User: The target is ribosomal protein L7/L12 from Streptomyces, possibly one domain of it.

Target sequence: MAEPVTYAVLICDDEPYAALLTQVGGRSLDVVRVVRRLTGLSLSYSKLLVSRAPVIVLDGLPRDMAEAAVSDLVAAGAEAEVRAGSWTGLPASGDSLG

Starting nanobody sequence: QVQLVESGGGVVQPGRSLRLSCAASGSTSNTGIVGWYRQAPGKQRELVASIIIHDGELNYADSVKGRFTISRDNSKNTMYLQMNSLKPEDTAVYYCYAIILLTDSRGRLVAYAYWGQGTQVTVSS

Computed backbone of the complex, before any changes:
Amino acid sequence: MAEPVTYAVLICDDEPYAALLTQVGGRSLDVVRVVRRLTGLSLSYSKLLVSRAPVIVLDGLPRDMAEAAVSDLVAAGAEAEVRAGSWTGLPASGDSLG
Amino acid sequence: QVQLVESGGGVVQPGRSLRLSCAASGSTSNTGIVGWYRQAPGKQRELVASIIIHDGELNYADSVKGRFTISRDNSKNTMYLQMNSLKPEDTAVYYCYAIILLTDSRGRLVAYAYWGQGTQVTVSS
Repeated sequence: MAEPVTYAVLICDDEPYAALLTQVGGRSLDVVRVVRRLTGLSLSYSKLLVSRAPVIVLDGLPRDMAEAAVSDLVAAGAEAEVRAGSWTGLPASGDSLG
Repeated sequence: QVQLVESGGGVVQPGRSLRLSCAASGSTSNTGIVGWYRQAPGKQRELVASIIIHDGELNYADSVKGRFTISRDNSKNTMYLQMNSLKPEDTAVYYCYAIILLTDSRGRLVAYAYWGQGTQVTVSS
């Protein structure tokens, strides 16, 4: 007779966060390059994602990584902000994706 | 949904080797990056190694270049980190991760980071 093993899935006790790109700004190619570096997407998918702003460009991040991603986007001339995210594509306890 | 499970961590003496594995389950079809981060006590999480899937580009932290090798076995949906010439400063929890492009419920594209639970590597005499 075996008991199931249940694990709480937490990354370093952090709540998940996302990097929201709100406005591309005047240096769109620099912003596309940042998105490509952050995500590993092809150039064409990175341009597509940036063109959808306001858009969440990367989700499922620890807070420090979401802050770093936003900082990189802003340094490239965009407006961006950290938002609540989702750790595994499932809602956190009591939260929804969003 | 994607789940990542690390294995292969342990306690070893300086100069020895370990091989970490990261097995992925679930839908991984549009993967952008796979790789490893590590976090030592009291330090920020740092990138150790990564593979950009669409062109195979490898990236390594300077502190591990020449000692660590990242690789994939696509047939087993598994990524590896071969760690040679281990040093006490390599002591950390090692996390595999994957950046995967998904379509959200509104049809928008979202790049998502999935993380494993971590595996402890301790290098001490």

Expert: All structures and binding outcomes here are computer predictions rather than measurements.

User: Numbering each chain sequentially, would the nanobody mutant L109G/A113M bind better than the starting template?

Expert: Probably not; they are predicted to be even. In CDR3, G109 gives up leucine's packing on target Y45 and L48. M113 keeps the backbone hydrogen bond to target D59 and adds packing on L61 and M65. Gains and losses may cancel, and the template stays.

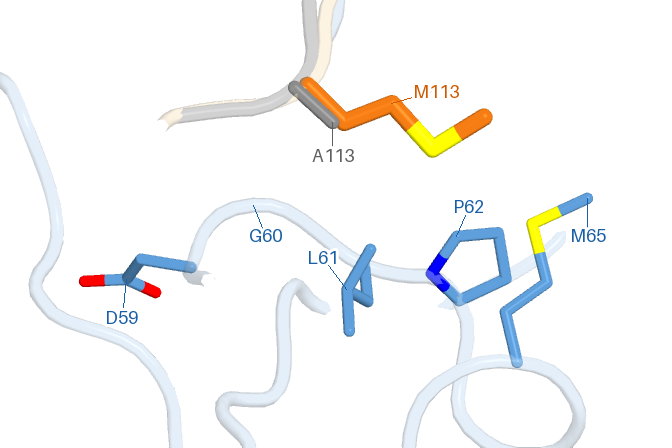
A113M near target D59, L61 and M65, with the old side chain gray, the new one orange and target residues blue. In every panel, a dashed line is a polar contact in that particular model; a bond that most other predictions lack is treated as absent in the text.

User: Does H54E/I99D damage binding?

Expert: It does; predicted binding suffers badly. In the template, H54 in CDR2 rests on target S42, and I99 in CDR3 on target T39 and L58. The mutant has no reliable pose. Burying a charge against leucine is a plausible cost, though neither substitution is tested alone.

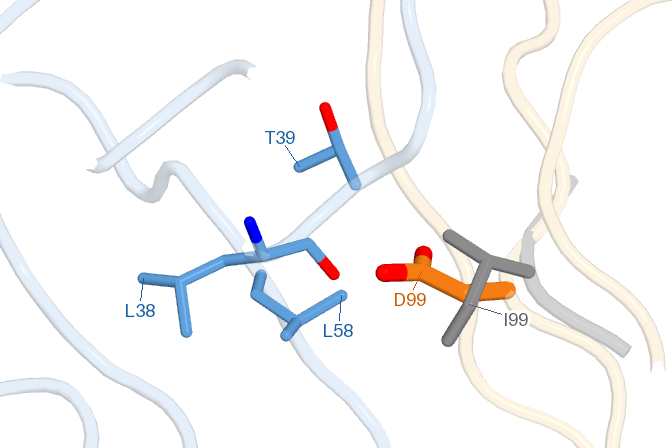
I99D laid onto the template's pose, near target L38, T39 and L58.

User: Does I33Q/Y114Q bind more tightly than the template?

Expert: No, predicted binding is weaker. In CDR1, Q33 trades packing on target T39 and G40 for a hydrogen bond to the R37 backbone. In CDR3, Q114 loses tyrosine's contact with target T88. The new bond apparently does not repay the lost packing.

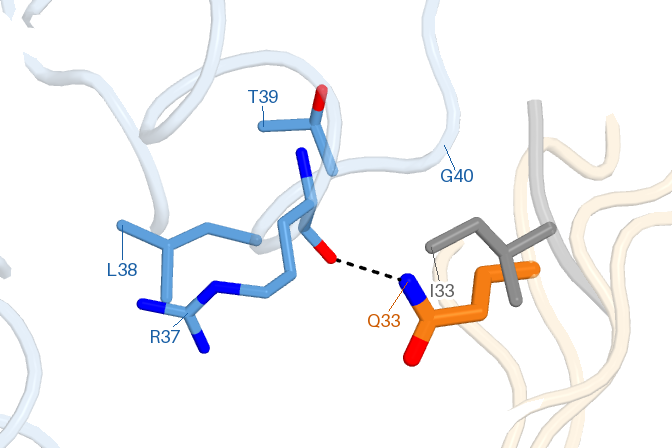
I33Q beside target R37, T39 and G40.

User: After G32V/Y114L, does binding go down?

Expert: Yes, it is predicted to fall. V32 in CDR1 packs on target G40, which glycine only brushes, but L114 hardly reaches target T88. Replacing Y114 is common to this mutant and the previous one, hinting that its ring matters.

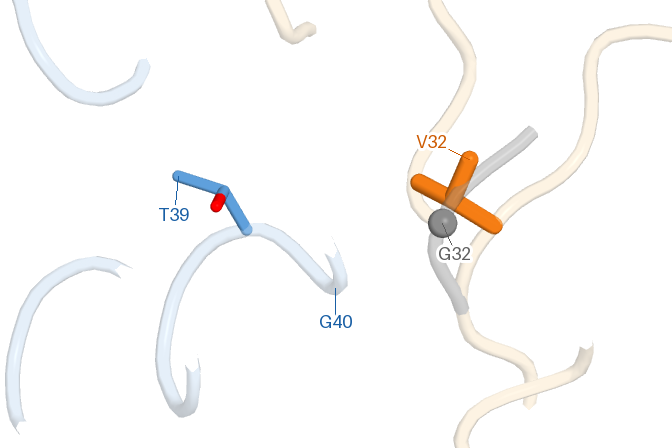
G32V beside target T39 and G40.

User: Would A111F/Y112H beat the template?

Expert: Probably not; it is predicted to fall far short. In CDR3, F111 keeps alanine's contacts with target T39 and D59 and adds L41 and L58. H112 stays on target D59 and G60 but loses S86, T88 and G89. The pose shifts and binder L101 leaves target L41, so the phenylalanine may be crowding its neighbors.

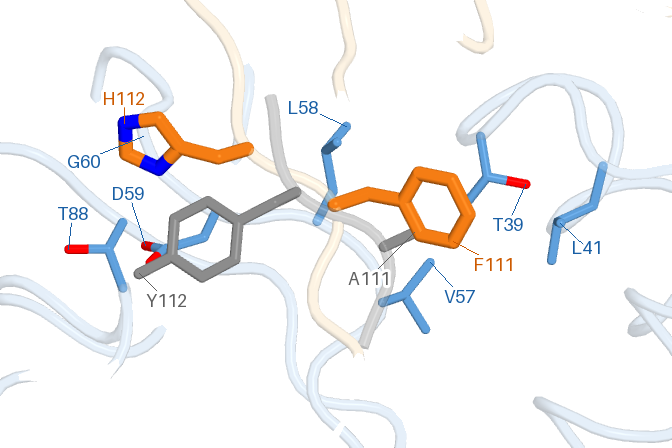
A111F/Y112H among target T39, L41, L58, D59, G60 and T88.

User: Does G32A/R106Y harm binding?

Expert: It doesn't; predicted binding improves, and this mutant becomes the template. A32 turns glycine's glancing touch into packing on target G40, whose lack of a side chain lets a methyl group approach closely. Position 106 in CDR3 has no steady contact before or after, so the contacts cannot explain any part it plays.

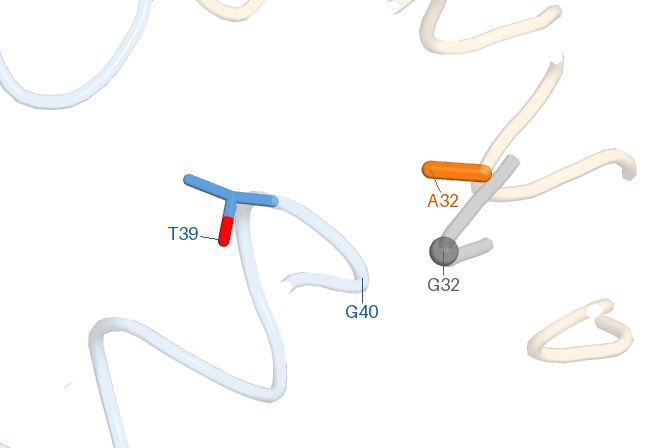
G32A beside target T39 and G40.

User: Is I33P/Y114L a tighter binder than this template?

Expert: No, it is predicted to be far weaker, with no dependable pose. It replaces the isoleucine on target T39 and G40 and the tyrosine on target T88. Proline may distort CDR1, adding to any cost of losing Y114.

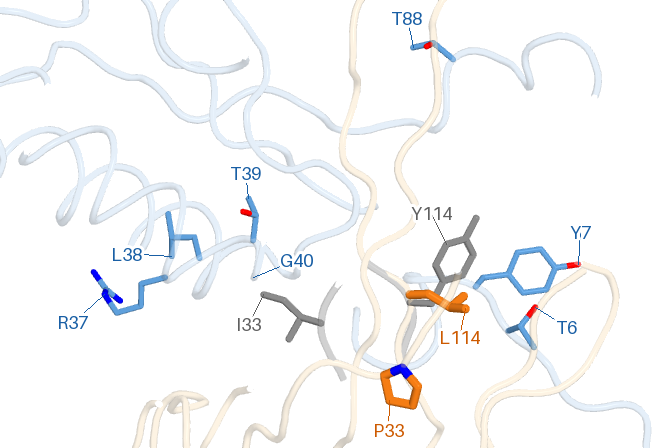
I33P/Y114L with target T39, G40 and T88.

User: Does binding drop with I33T/Y114E?

Expert: Yes, the predicted drop is large. T33 hydrogen-bonds to the backbone of target T39 in place of isoleucine's packing, while E114 loses target T88 and finds no steady partner. Again, a polar bond at 33 does not appear to make up for the lost packing.

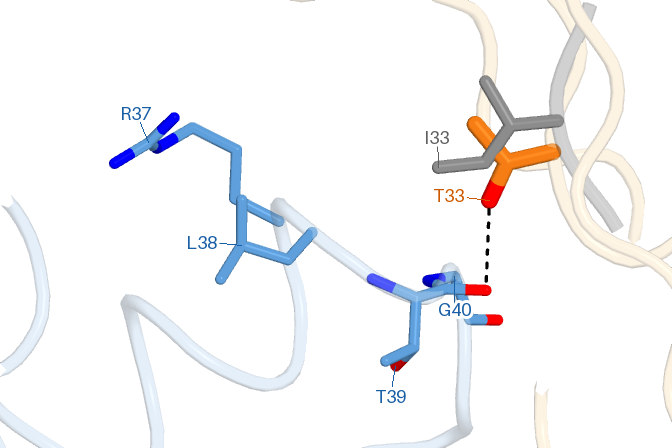
I33T beside target R37, T39 and G40.

User: If I33Q/A111P were built, would it outdo the template?

Expert: Most likely, yes; predicted binding improves, making this the new template. Q33 again swaps packing for a hydrogen bond to the target R37 backbone. P111 retains alanine's contacts with target T39 and D59 and adds L49, V57 and L58. Its compact ring seems to fit this hydrophobic patch and may stiffen CDR3. The gain belongs to the pair, but it suggests Q33 is acceptable here, where Y114 is intact.

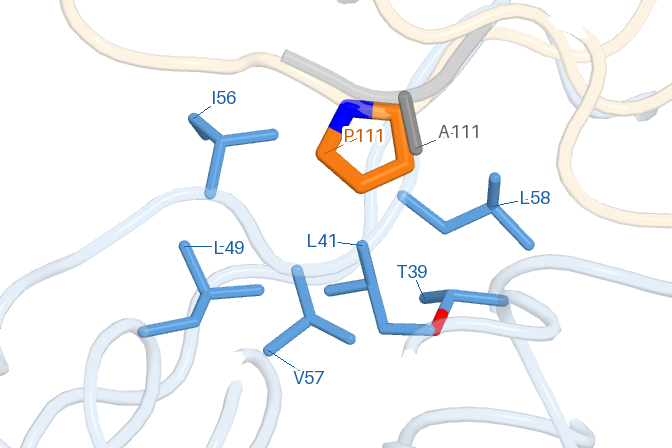
A111P among target T39, L49, V57 and L58.

User: Does T103I/Y112R hurt binding?

Expert: It doesn't; predicted binding is stable, and the template stays. I103 in CDR3 loses a faint touch on target P91. R112 gives up target G60 and the hydrogen bond to S86 but forms a salt bridge with D59. That may offset these losses and others, including the bridge from binder R45 to target D64.

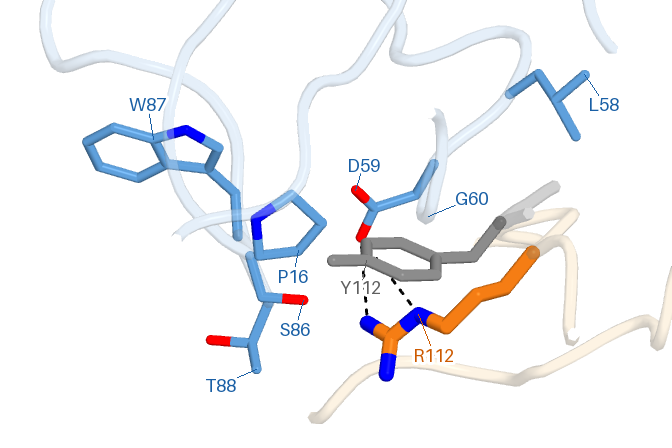
Y112R near target D59, G60 and S86.

User: Does Q33N/P111Y tighten binding?

Expert: No, predicted binding is much weaker. The shorter N33 packs on target T39 and G40 but loses the bond to R37. Y111 keeps target L49 and the D59 backbone bond, but trades T39, V57 and L58 for L41. As with phenylalanine here, binder L101 loses target L41, suggesting the ring is too large.

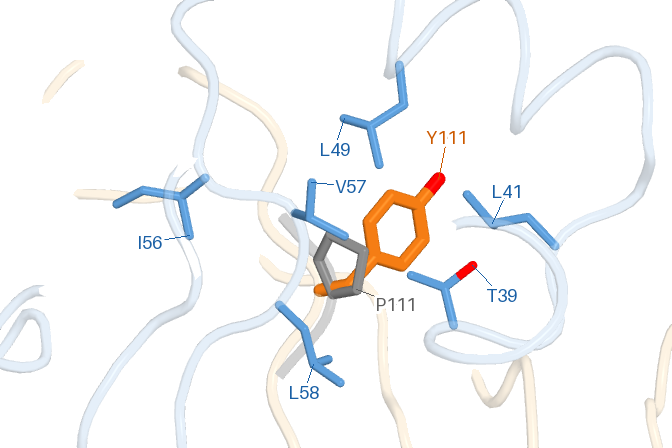
P111Y among target T39, L41, L49, V57 and L58.

User: With I52V/L101F, does binding decline?

Expert: Yes, the model predicts a decline. V52 in CDR2 still packs on target G40, and F101 still packs on target L41, so these contacts do not explain it. Binder R108 comes close to target R52, a possible repulsion, although new contacts also form elsewhere.

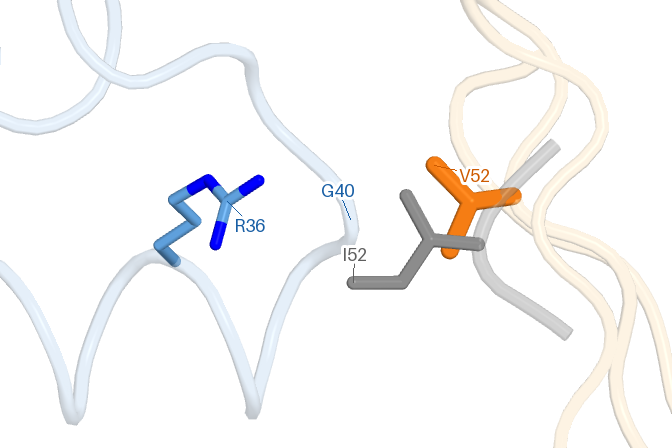
I52V near target R36 and G40.

User: Would I52R/Y112D bind better than the template?

Expert: Probably not; it is expected to fall far short. Binder R52 keeps target G40 but sits near target R36, which loses its salt bridge with binder E57. D112 loses the hydrogen bond to target S86 and lies close to target D59. Each substitution brings like charges together, so both may contribute.

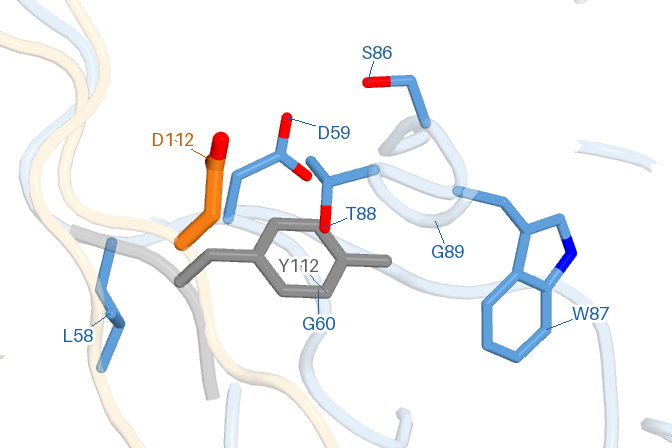
Y112D near target D59, G60, S86 and T88.

User: Is Y106Q/P111H damaging to binding?

Expert: It is; predicted binding suffers greatly. Q106 loses only a light touch on target S96 and L97. H111 keeps target T39 and the D59 bond but exchanges L49, V57 and L58 for L41, which binder L101 again loses. That repeated pattern makes position 111 the likelier cause.

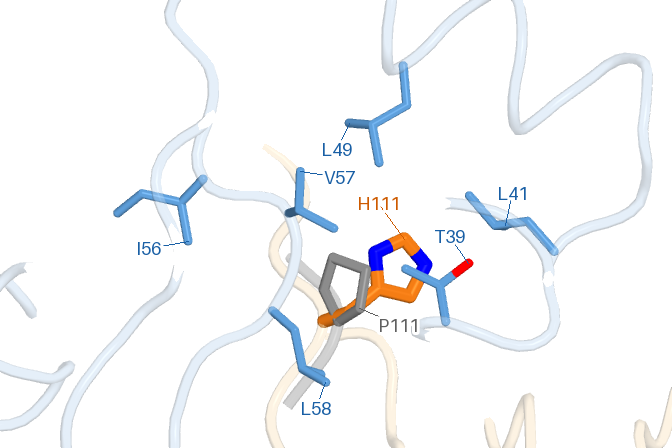
P111H among target T39, L41, L49, V57 and L58.

User: Does S105E/Y112K bind more tightly than the template?

Expert: No, predicted binding is essentially unchanged, so the template stays. Position 105 in CDR3 merely grazes the target, at A92 before and S96 after. K112 leaves target G60, stays on D59 and hydrogen-bonds to the backbone of W87 instead of S86. A positive side chain seems acceptable beside that aspartate.

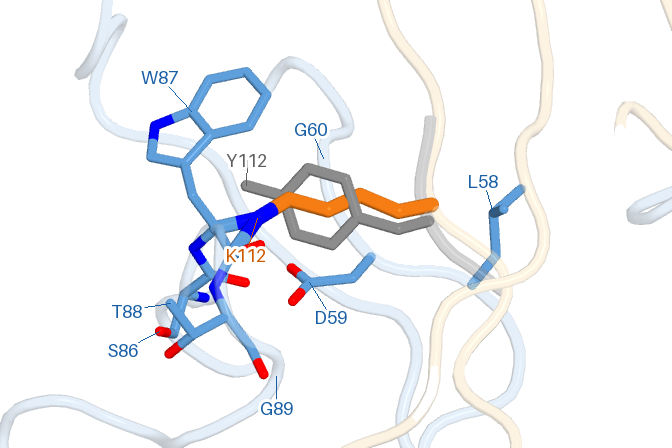
Y112K near target D59, S86 and W87.

User: Does binding fall after Y106S/Y112K?

Expert: No, it is predicted to stay level, and the template is kept. S106 has no steady contact, while K112 packs on target D59 and G60 without tyrosine's hydrogen bond to S86. Neither that bond nor the ring at 106 looks essential.

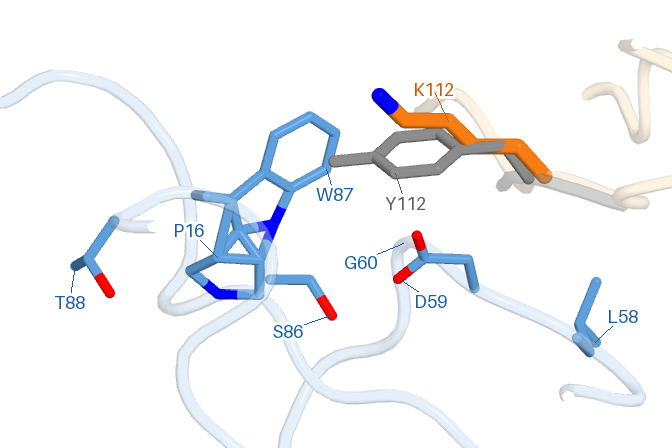
Y112K near target D59, G60 and S86.

User: Would A32T/L101K surpass the template?

Expert: Probably not; they come out even in the prediction, and the template stands. T32 keeps target G40 and adds a hydrogen bond to the T39 backbone. K101 still packs on target L41, presumably using the hydrocarbon part of its side chain as leucine does.

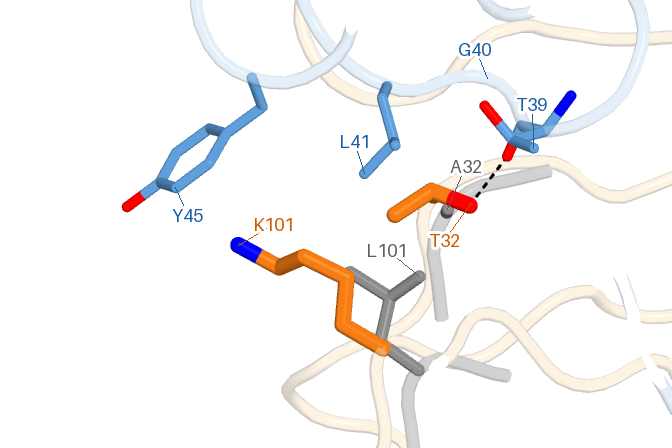
A32T/L101K near target T39, G40 and L41.

User: Which design is best overall?

Expert: The one carrying G32A/I33Q/R106Y/A111P, which has a confidently modelled interface and is predicted to bind far better than the start.

Final sequence: QVQLVESGGGVVQPGRSLRLSCAASGSTSNTAQVGWYRQAPGKQRELVASIIIHDGELNYADSVKGRFTISRDNSKNTMYLQMNSLKPEDTAVYYCYAIILLTDSYGRLVPYAYWGQGTQVTVSS

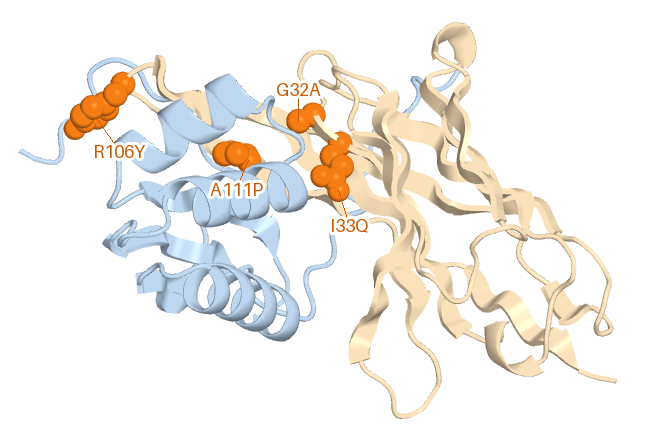
The final complex, with the target pale blue, the binder pale orange and side chains that differ from the start as orange spheres.

User: What does this target want from a binder?

Expert: The predictions favor a CDR3 lying along the target's strand, with binder P111 and A113 making backbone hydrogen bonds to D59 and binder W115 bonding to the G60 backbone. Position 111 suits a compact, nonpolar residue against target T39, L49, V57 and L58, with hydrophobic I99 alongside. Position 101 covers target L41 with leucine and tolerates lysine. Position 112 accepts tyrosine, arginine or lysine beside target D59.

Around this core, the favored design has a small residue at 32 and isoleucine at 52 against target G40, glutamine at 33 reaching the target R37 backbone, and H54 on target S42. Binder D55 and E57 pair with target R36, and binder R45 with target D64. Framework Y37 and W115 cover target M65.

The predictions argue against aromatic rings at 111, acids at 99 or 112, arginine at 52 and proline at 33. They also favor keeping Y114, since every mutant replacing it fares worse. All substitutions come in pairs, so these preferences for single positions remain inferences.